The target was a DUF952 domain-containing protein from Umbelopsis.

Target sequence: MVDQAYLYKIILPDSAFIEQSPASQFEPTPFDVASGFVHLSTAQQTPNTANRFFSSNEAIWVLKIKSAHIASNIKWEMVTHSDDGSNDSFPHLFGTFSVADVADVAKLNKAEDGTWVFPQGWLQ

Starting nanobody, numbered sequentially along the chain: QVQLVESGGGLVQPGGSLRLSCVASGFTISGTMMNWFRQAPGKEREFVAGVNSDGDITYYADSVKGRFTVSRDDAKNTVYLQMNSLKPEDTGVYYCKREGPLDSPDLWGQGTQVTVSS

The predicted pose of the binder on its target:
Amino acid sequence: MVDQAYLYKIILPDSAFIEQSPASQFEPTPFDVASGFVHLSTAQQTPNTANRFFSSNEAIWVLKIKSAHIASNIKWEMVTHSDDGSNDSFPHLFGTFSVADVADVAKLNKAEDGTWVFPQGWLQ
Amino acid sequence: QVQLVESGGGLVQPGGSLRLSCVASGFTISGTMMNWFRQAPGKEREFVAGVNSDGDITYYADSVKGRFTVSRDDAKNTVYLQMNSLKPEDTGVYYCKREGPLDSPDLWGQGTQVTVSS
Repeated sequence: MVDQAYLYKIILPDSAFIEQSPASQFEPTPFDVASGFVHLSTAQQTPNTANRFFSSNEAIWVLKIKSAHIASNIKWEMVTHSDDGSNDSFPHLFGTFSVADVADVAKLNKAEDGTWVFPQGWLQ
Repeated sequence: QVQLVESGGGLVQPGGSLRLSCVASGFTISGTMMNWFRQAPGKEREFVAGVNSDGDITYYADSVKGRFTVSRDDAKNTVYLQMNSLKPEDTGVYYCKREGPLDSPDLWGQGTQVTVSS
């Protein structure tokens, strides 16, 4: 899937990264480090990723990342989810991204059913 | 033509206040993250403050936290920087910048001069 204008990184609420200089690099999470790559999602994948992996969090933010800036370090790898047998190709970043690569940030709200709600039209 | 135009700069005494405006034309700021930078003579541009597209996340350089407030008014296609408790170190040319989309690496305003001097 090479036509993704943006890729997305779910983070805990923290402005410290985006307050740094444009060249400052995102610090991979402990899960990213253990995996050997930074986990990203497409617009289509991001809601399910938030609901599957961040359901217990009270608040999350999402970084919208300019995919062209990081494309040379993305490998699209198949992931099969054990709970329903579904599979999809996810963007794995072998490297990291910088503050300058961030196009926007969103604060997500939870619906009454506990699922995360994205601003209308924000995922592209 | 697409442009950002800053205004509201001027000469102010230490401890004073100024409010900067950045008006966009040729595009709407709706859906974009907007940032303020400044440049003192002989220095590189440095980040000052920014606001995400929804306006519900604001973020600031350590040197201005608690003194400056960034805001946006998408209906007026304008971003503001309220600067309080100004210090001589705040002197410089202030620029606004549009973050994303991917169509241009640098969309900057022309800048507005702020001078804090007794």

All structures and binding outcomes here were computed, and none was checked by experiment.

## Candidate 1: CDR2 positions 54 and 56

Per the model, binding after p.Asp54Ser/p.Asp56Lys fell far below that of the starting design, which remained the running best. Binder Asp54 had only grazed target Pro119, while Asp56 had made a backbone hydrogen bond to target Lys107. The variant could not be placed confidently on the target. A lysine near Lys107 may have been repelled, but neither edit was tested alone.

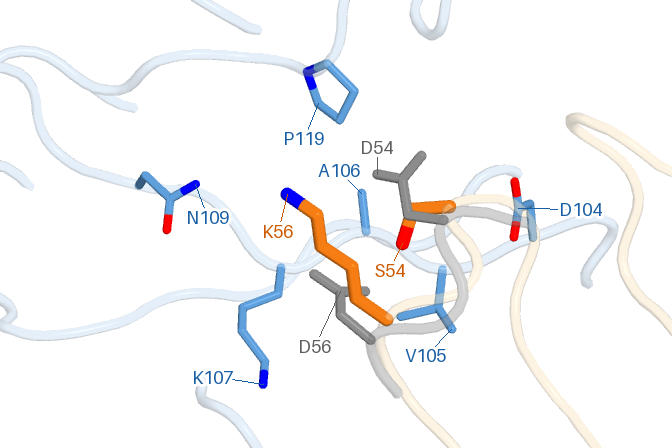
Close-up of p.Asp54Ser/p.Asp56Lys overlaid on the earlier pose near target Lys107 and Pro119, with old side chains gray, new ones orange and target residues blue. These views use one predicted model apiece and draw its polar contacts as dashes; the description keeps to bonds found in a majority of the models.

## Candidate 2: positions 56 and 99

As a result of p.Asp56Tyr/p.Glu99Trp, predicted affinity dropped sharply. Binder Asp56 had bonded to target Lys107, and Glu99 in CDR3 had formed a salt bridge with target Lys66. With large aromatics replacing both acids, no reliable pose emerged. Crowding was plausible at either site, and the starting design stayed in place.

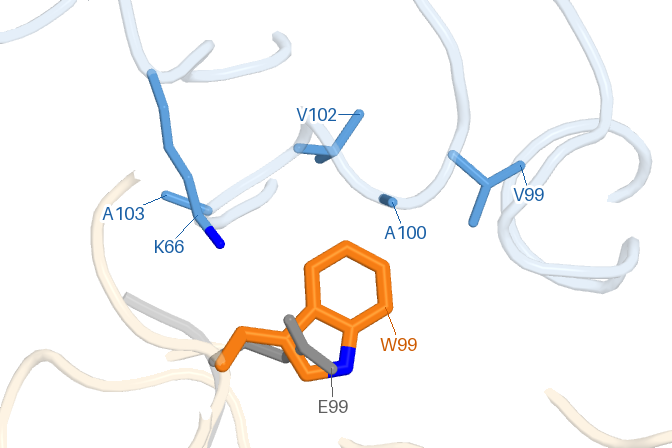
Close-up of p.Glu99Trp overlaid on the earlier pose near target Lys66, Val102 and Ala103.

## Candidate 3: CDR3 position 102

The modelled grip of the p.Leu102Lys variant tightened, and it became the running best. Binder Leu102 had rested against target Lys66. Lys102 instead lay against target Ala5 and made a backbone hydrogen bond to Tyr6, near the target's N-terminus. Lysine can pack with its long hydrocarbon stem while leaving its charge in water, which may have suited this spot. No salt bridge accompanied the gain.

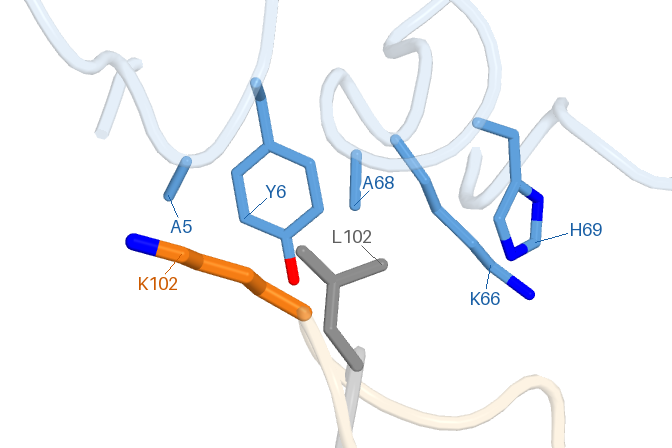
Close-up of p.Leu102Lys with target Ala5, Tyr6 and Lys66.

## Candidate 4: CDR2 position 57

Predicted binding after p.Ile57Leu moved steeply downward from the running best, and the edit was dropped. Binder Leu57 touched the same target strand residues as isoleucine had: Trp61, Val105 and Lys107. The losses were nearby, where binder Asn52 no longer packed against Val105 and Asp56 lost its backbone bond to Lys107. Isoleucine branches closer to the backbone than leucine, and that shape probably helped seat the surrounding loop.

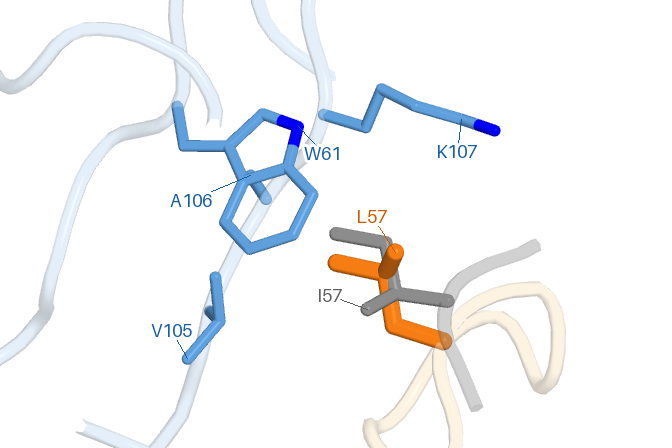
Close-up of p.Ile57Leu with target Trp61, Val105 and Lys107.

## Candidate 5: CDR3 position 100

With p.Gly100Tyr, computed affinity decreased greatly, so glycine was kept. Binder Gly100 had brushed target Lys66, and the much larger tyrosine managed only glancing contact with Tyr6 and Lys66. Over in CDR2, binder Asp56 lost its bond to target Lys107. Glycine permits backbone shapes that other residues resist, so replacing it may have shifted how the nanobody sat.

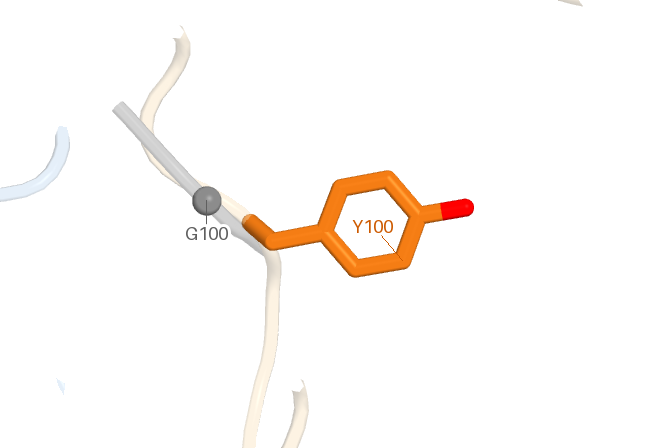
Close-up of p.Gly100Tyr, with no target residue near enough to be drawn.

## Candidate 6: CDR3 position 106

The predicted grip of the p.Asp106Gly variant loosened drastically, leaving the running best unchanged. In that design, binder Asp106 had formed a salt bridge with target Lys66. Glycine removed the charge, and the model found no convincing pose. The ion pair probably mattered, although added flexibility in CDR3 could also have contributed.

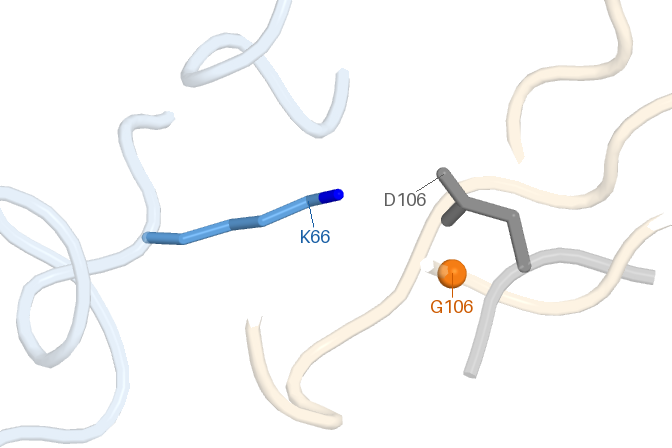
Close-up of p.Asp106Gly with target Lys66.

## Candidate 7: CDR1 position 33

Per the model, binding after p.Met33Val fell well below the running best, and methionine stayed. Binder Met33 had lain across target Val102, Ala103 and Asp104, where a loop led into a strand. The valine variant had no dependable pose. Valine is also hydrophobic, but it is short and branched and may have been unable to reach this surface.

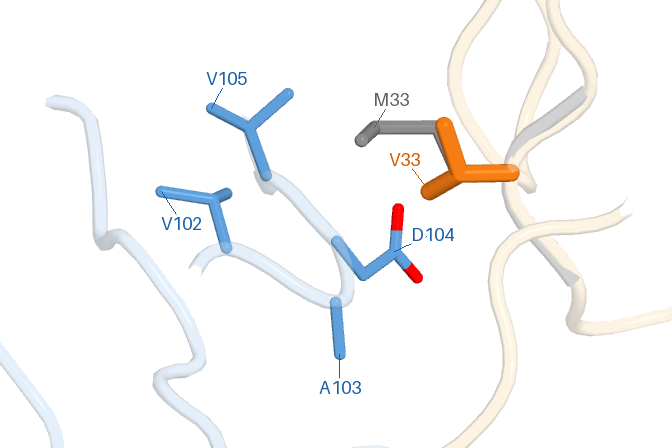
Close-up of p.Met33Val overlaid on the earlier pose near target Val102, Ala103 and Asp104.

## Candidate 8: leucine at position 33

As a result of p.Met33Leu, expected affinity decreased steeply, and the edit was discarded. Leucine is close to methionine in size, yet the binder's packing against target Val102, Ala103 and Asp104 gave way to an uncertain placement. Together with the valine result, this suggested that hydrophobicity was insufficient and that the site favored a flexible, unbranched chain.

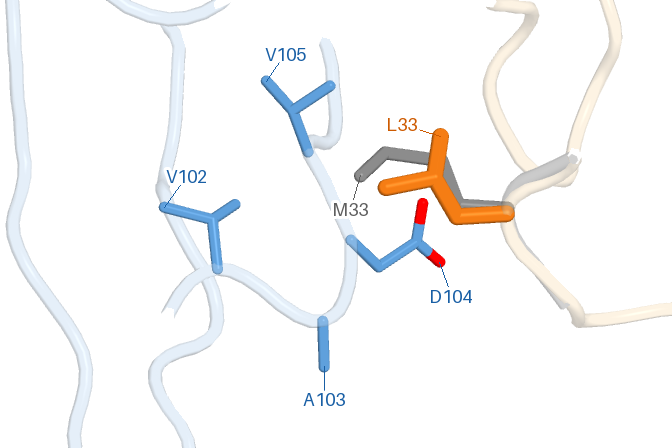
Close-up of p.Met33Leu overlaid on the earlier pose near target Val102, Ala103 and Asp104.

## Candidate 9: CDR3 position 99

The computed grip of the p.Glu99Ile variant tightened, making it the running best, with Lys102 retained. Binder position 99 traded its salt bridge with target Lys66 for packing against Ala103, and binder Lys102 gained packing against target Tyr6.

An exposed salt bridge can be worth little, because both charges must shed water to form it. Binder Asp106 had also been pairing with Lys66, so Glu99 may have been redundant, and covering Ala103 with a nonpolar side chain was perhaps a better use of the position.

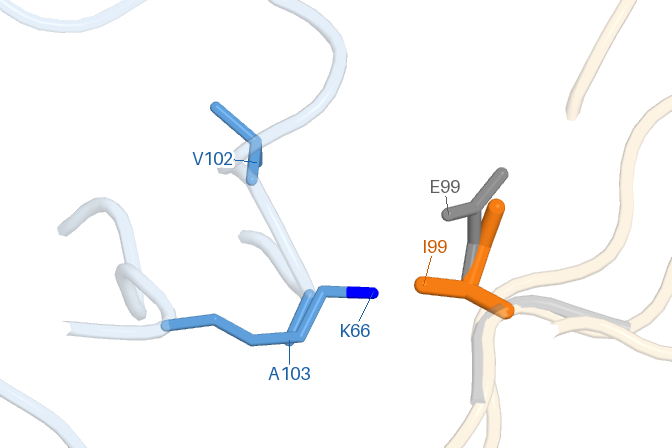
Close-up of p.Glu99Ile with target Lys66, Val102 and Ala103.

## Candidate 10: positions 33 and 56

Modelled binding after p.Met33Leu/p.Asp56Asn moved far downward, and neither edit was kept. In the running best, binder Met33 lay on target Ala103, Asp104 and Val105, and Asp56 still bonded to Lys107. The variant's position on the target was unresolved. Since Leu33 alone had already caused a large predicted loss, this revealed little about asparagine at 56.

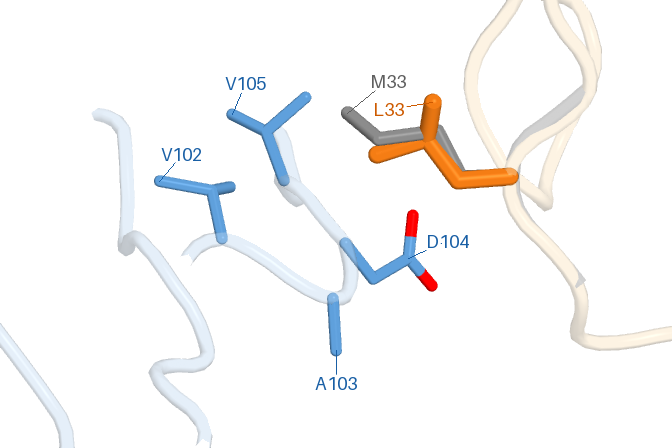
Close-up of p.Met33Leu overlaid on the earlier pose near target Ala103, Asp104 and Val105.

## Candidate 11: position 57 alongside Ile99

With p.Ile57Leu on the newer running best, predicted affinity again decreased sharply, and isoleucine stayed. Binder Leu57 still met target Trp61, Val105 and Lys107. Binder Ile99 added packing against target Lys66 and Val102, and binder Lys102 gained a salt bridge with target Asp3 but lost both its packing and its backbone bond to Tyr6. The new contacts evidently did not compensate. Both Leu57 variants lost the bond from binder Asp56 to target Lys107, which pointed to a disturbed CDR2.

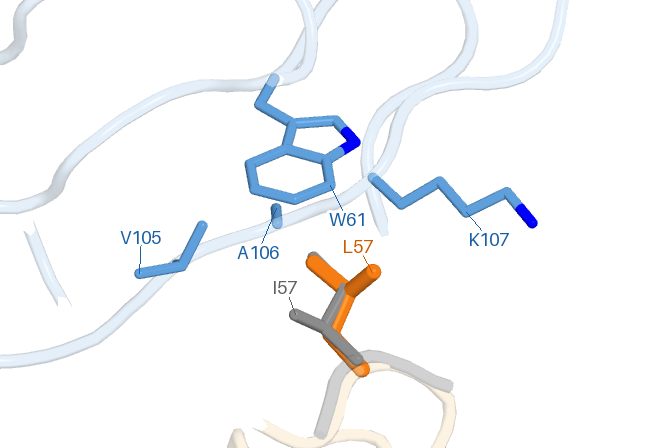
Close-up of p.Ile57Leu with target Trp61, Val105, Ala106 and Lys107.

## Candidate 12: CDR2 position 53

The modelled grip of the p.Ser53Glu variant loosened greatly, so serine remained. Binder Ser53 had hydrogen-bonded to target Asp104 through both backbone and side chain. With glutamate, no trustworthy pose was found. A small hydroxyl makes a good donor to a carboxylate, whereas glutamate probably brought excess length and a repelling charge.

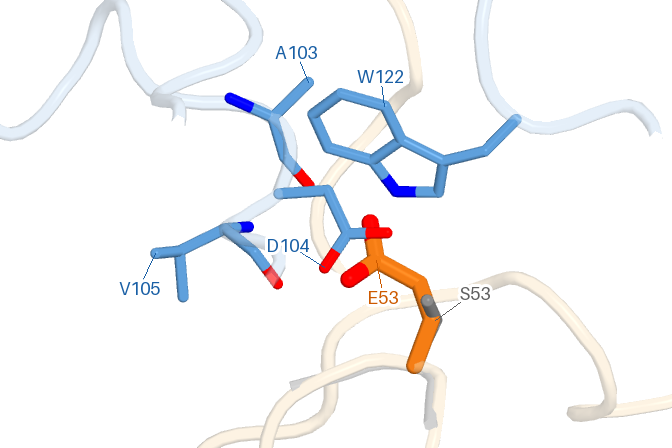
Close-up of p.Ser53Glu overlaid on the earlier pose near target Asp104, Val105 and Trp122.

## Candidate 13: aspartate at position 33

Per the model, binding after p.Met33Asp dropped far beneath the running best, and the edit was set aside. Binder Met33 had covered target Ala103, Asp104 and Val105, while the aspartate variant could not be positioned with confidence. Like valine and leucine, aspartate lacked methionine's slender reach, and it probably also put a negative charge beside Asp104.

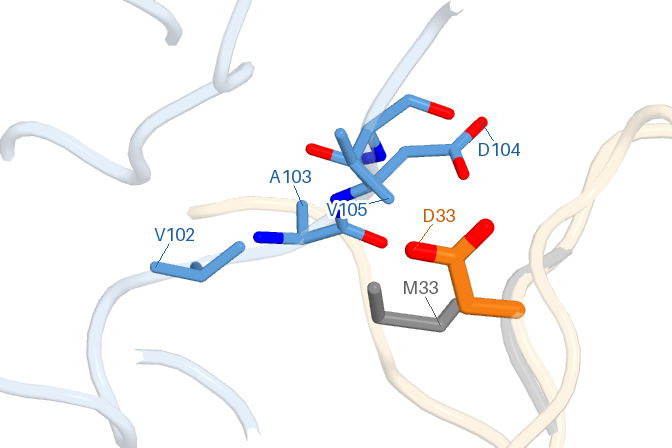
Close-up of p.Met33Asp overlaid on the earlier pose near target Ala103, Asp104 and Val105.

## Candidate 14: positions 33 and 102

As a result of p.Met33Lys/p.Lys102Ser, computed affinity fell heavily, and the running best stood. The edits altered the binder's contact with target Ala103, Asp104 and Val105 and its hold on target Ala5 and Tyr6, and no clear pose remained. Lysine at 33 was unbranched but may have buried a charge, while serine at 102 offered little packing surface. Their effects could not be separated.

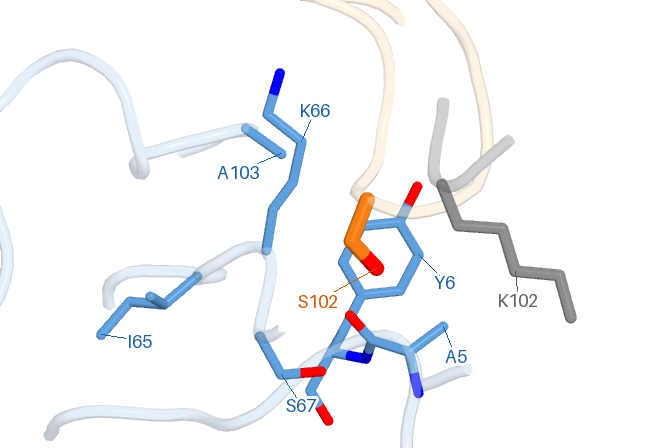
Close-up of p.Lys102Ser overlaid on the earlier pose near target Ala5, Tyr6 and Lys66.

## Candidate 15: positions 54 and 104

The predicted grip of the p.Asp54Asn/p.Ser104Glu variant tightened, and both edits joined the running best. Binder Asp54 in CDR2 had skimmed target Pro119, whereas Asn54 made no lasting contact. Binder position 104 in CDR3 had no stable target contact as either serine or glutamate. The contacts did not explain the gain, and neither edit could be credited alone.

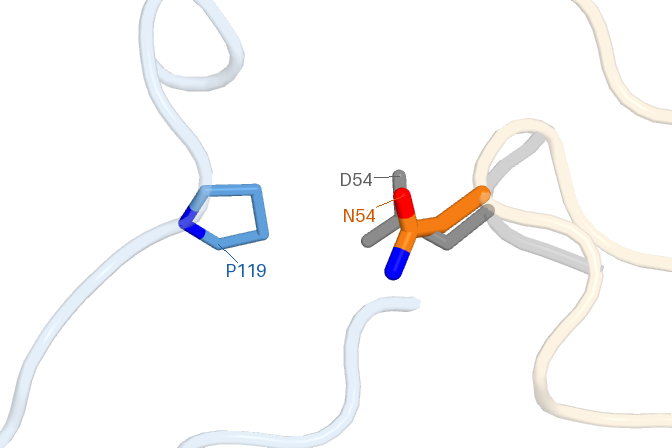
Close-up of p.Asp54Asn with target Pro119.

## Candidate 16: positions 33 and 53

Modelled binding after p.Met33Tyr/p.Ser53Arg moved sharply downward, and both edits were rejected. Binder Met33 had packed against target Ala103 and Asp104, and Ser53 had hydrogen-bonded to Asp104. The variant adopted a different pose, in which neither new residue held a consistent target contact. Arginine might seem a natural partner for Asp104, but the two bulky side chains together probably could not fit the original arrangement.

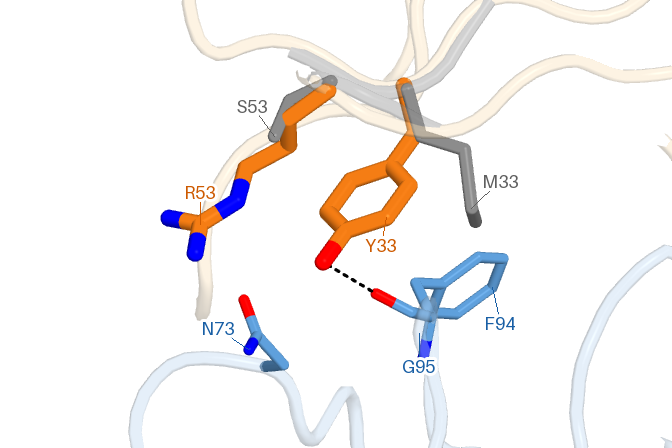
Close-up of p.Met33Tyr/p.Ser53Arg with the earlier binder overlaid on the new pose, near target Asn73, Phe94 and Gly95.

## The resulting design

The best design overall was candidate 15, carrying p.Asp54Asn/p.Glu99Ile/p.Leu102Lys/p.Ser104Glu. Its interface was modelled with confidence, and its predicted binding was far better than that of the starting nanobody.

Final sequence: QVQLVESGGGLVQPGGSLRLSCVASGFTISGTMMNWFRQAPGKEREFVAGVNSNGDITYYADSVKGRFTVSRDDAKNTVYLQMNSLKPEDTGVYYCKRIGPKDEPDLWGQGTQVTVSS

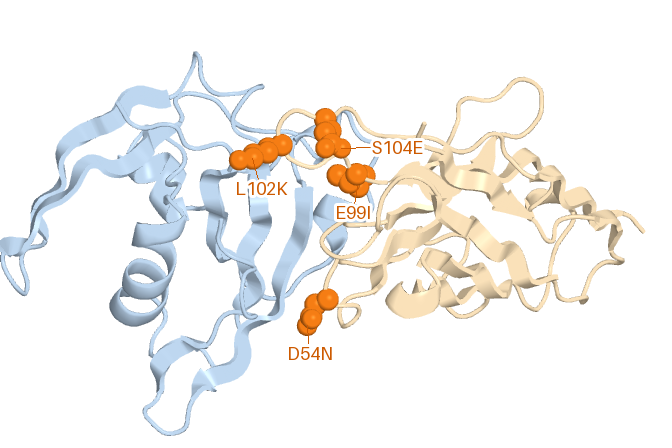
The whole final complex, with the target pale blue, the binder pale orange and side chains that differ from the start shown as orange spheres.

Against the target strand from Ala103 to Lys107, the predictions favored keeping the original close fit. That meant flexible, unbranched Met33 on Ala103 and Asp104, small Ser53 donating hydrogen bonds to Asp104, and beta-branched Ile57 against Trp61, Val105, Ala106 and Lys107. Binder Asn52 bonded to the backbone of target Val105, and Asp56 made a backbone bond to target Lys107, though neither was edited alone.

In CDR3, the predictions favored hydrophobic Ile99 on target Ala103, long-chained Lys102 against target Ala5 and Tyr6, and acidic Asp106 paired with target Lys66. They also favored glycine at 100, which made a backbone bond to Lys66 in the final model.

Other contacts went untested. Binder Phe47, Tyr59, Tyr60 and Lys65 engaged the target helix around Ile18 and Glu19, binder Asp62 sat near the like charge of Glu19, and binder Phe37 packed against target Pro22.

The predictions argued against branched or acidic replacements for Met33, glutamate at 53, tyrosine at 100 and glycine at 106. They also disfavored leucine at 57, where even a conservative edit that kept the same neighbors cost hydrogen bonds elsewhere in the interface.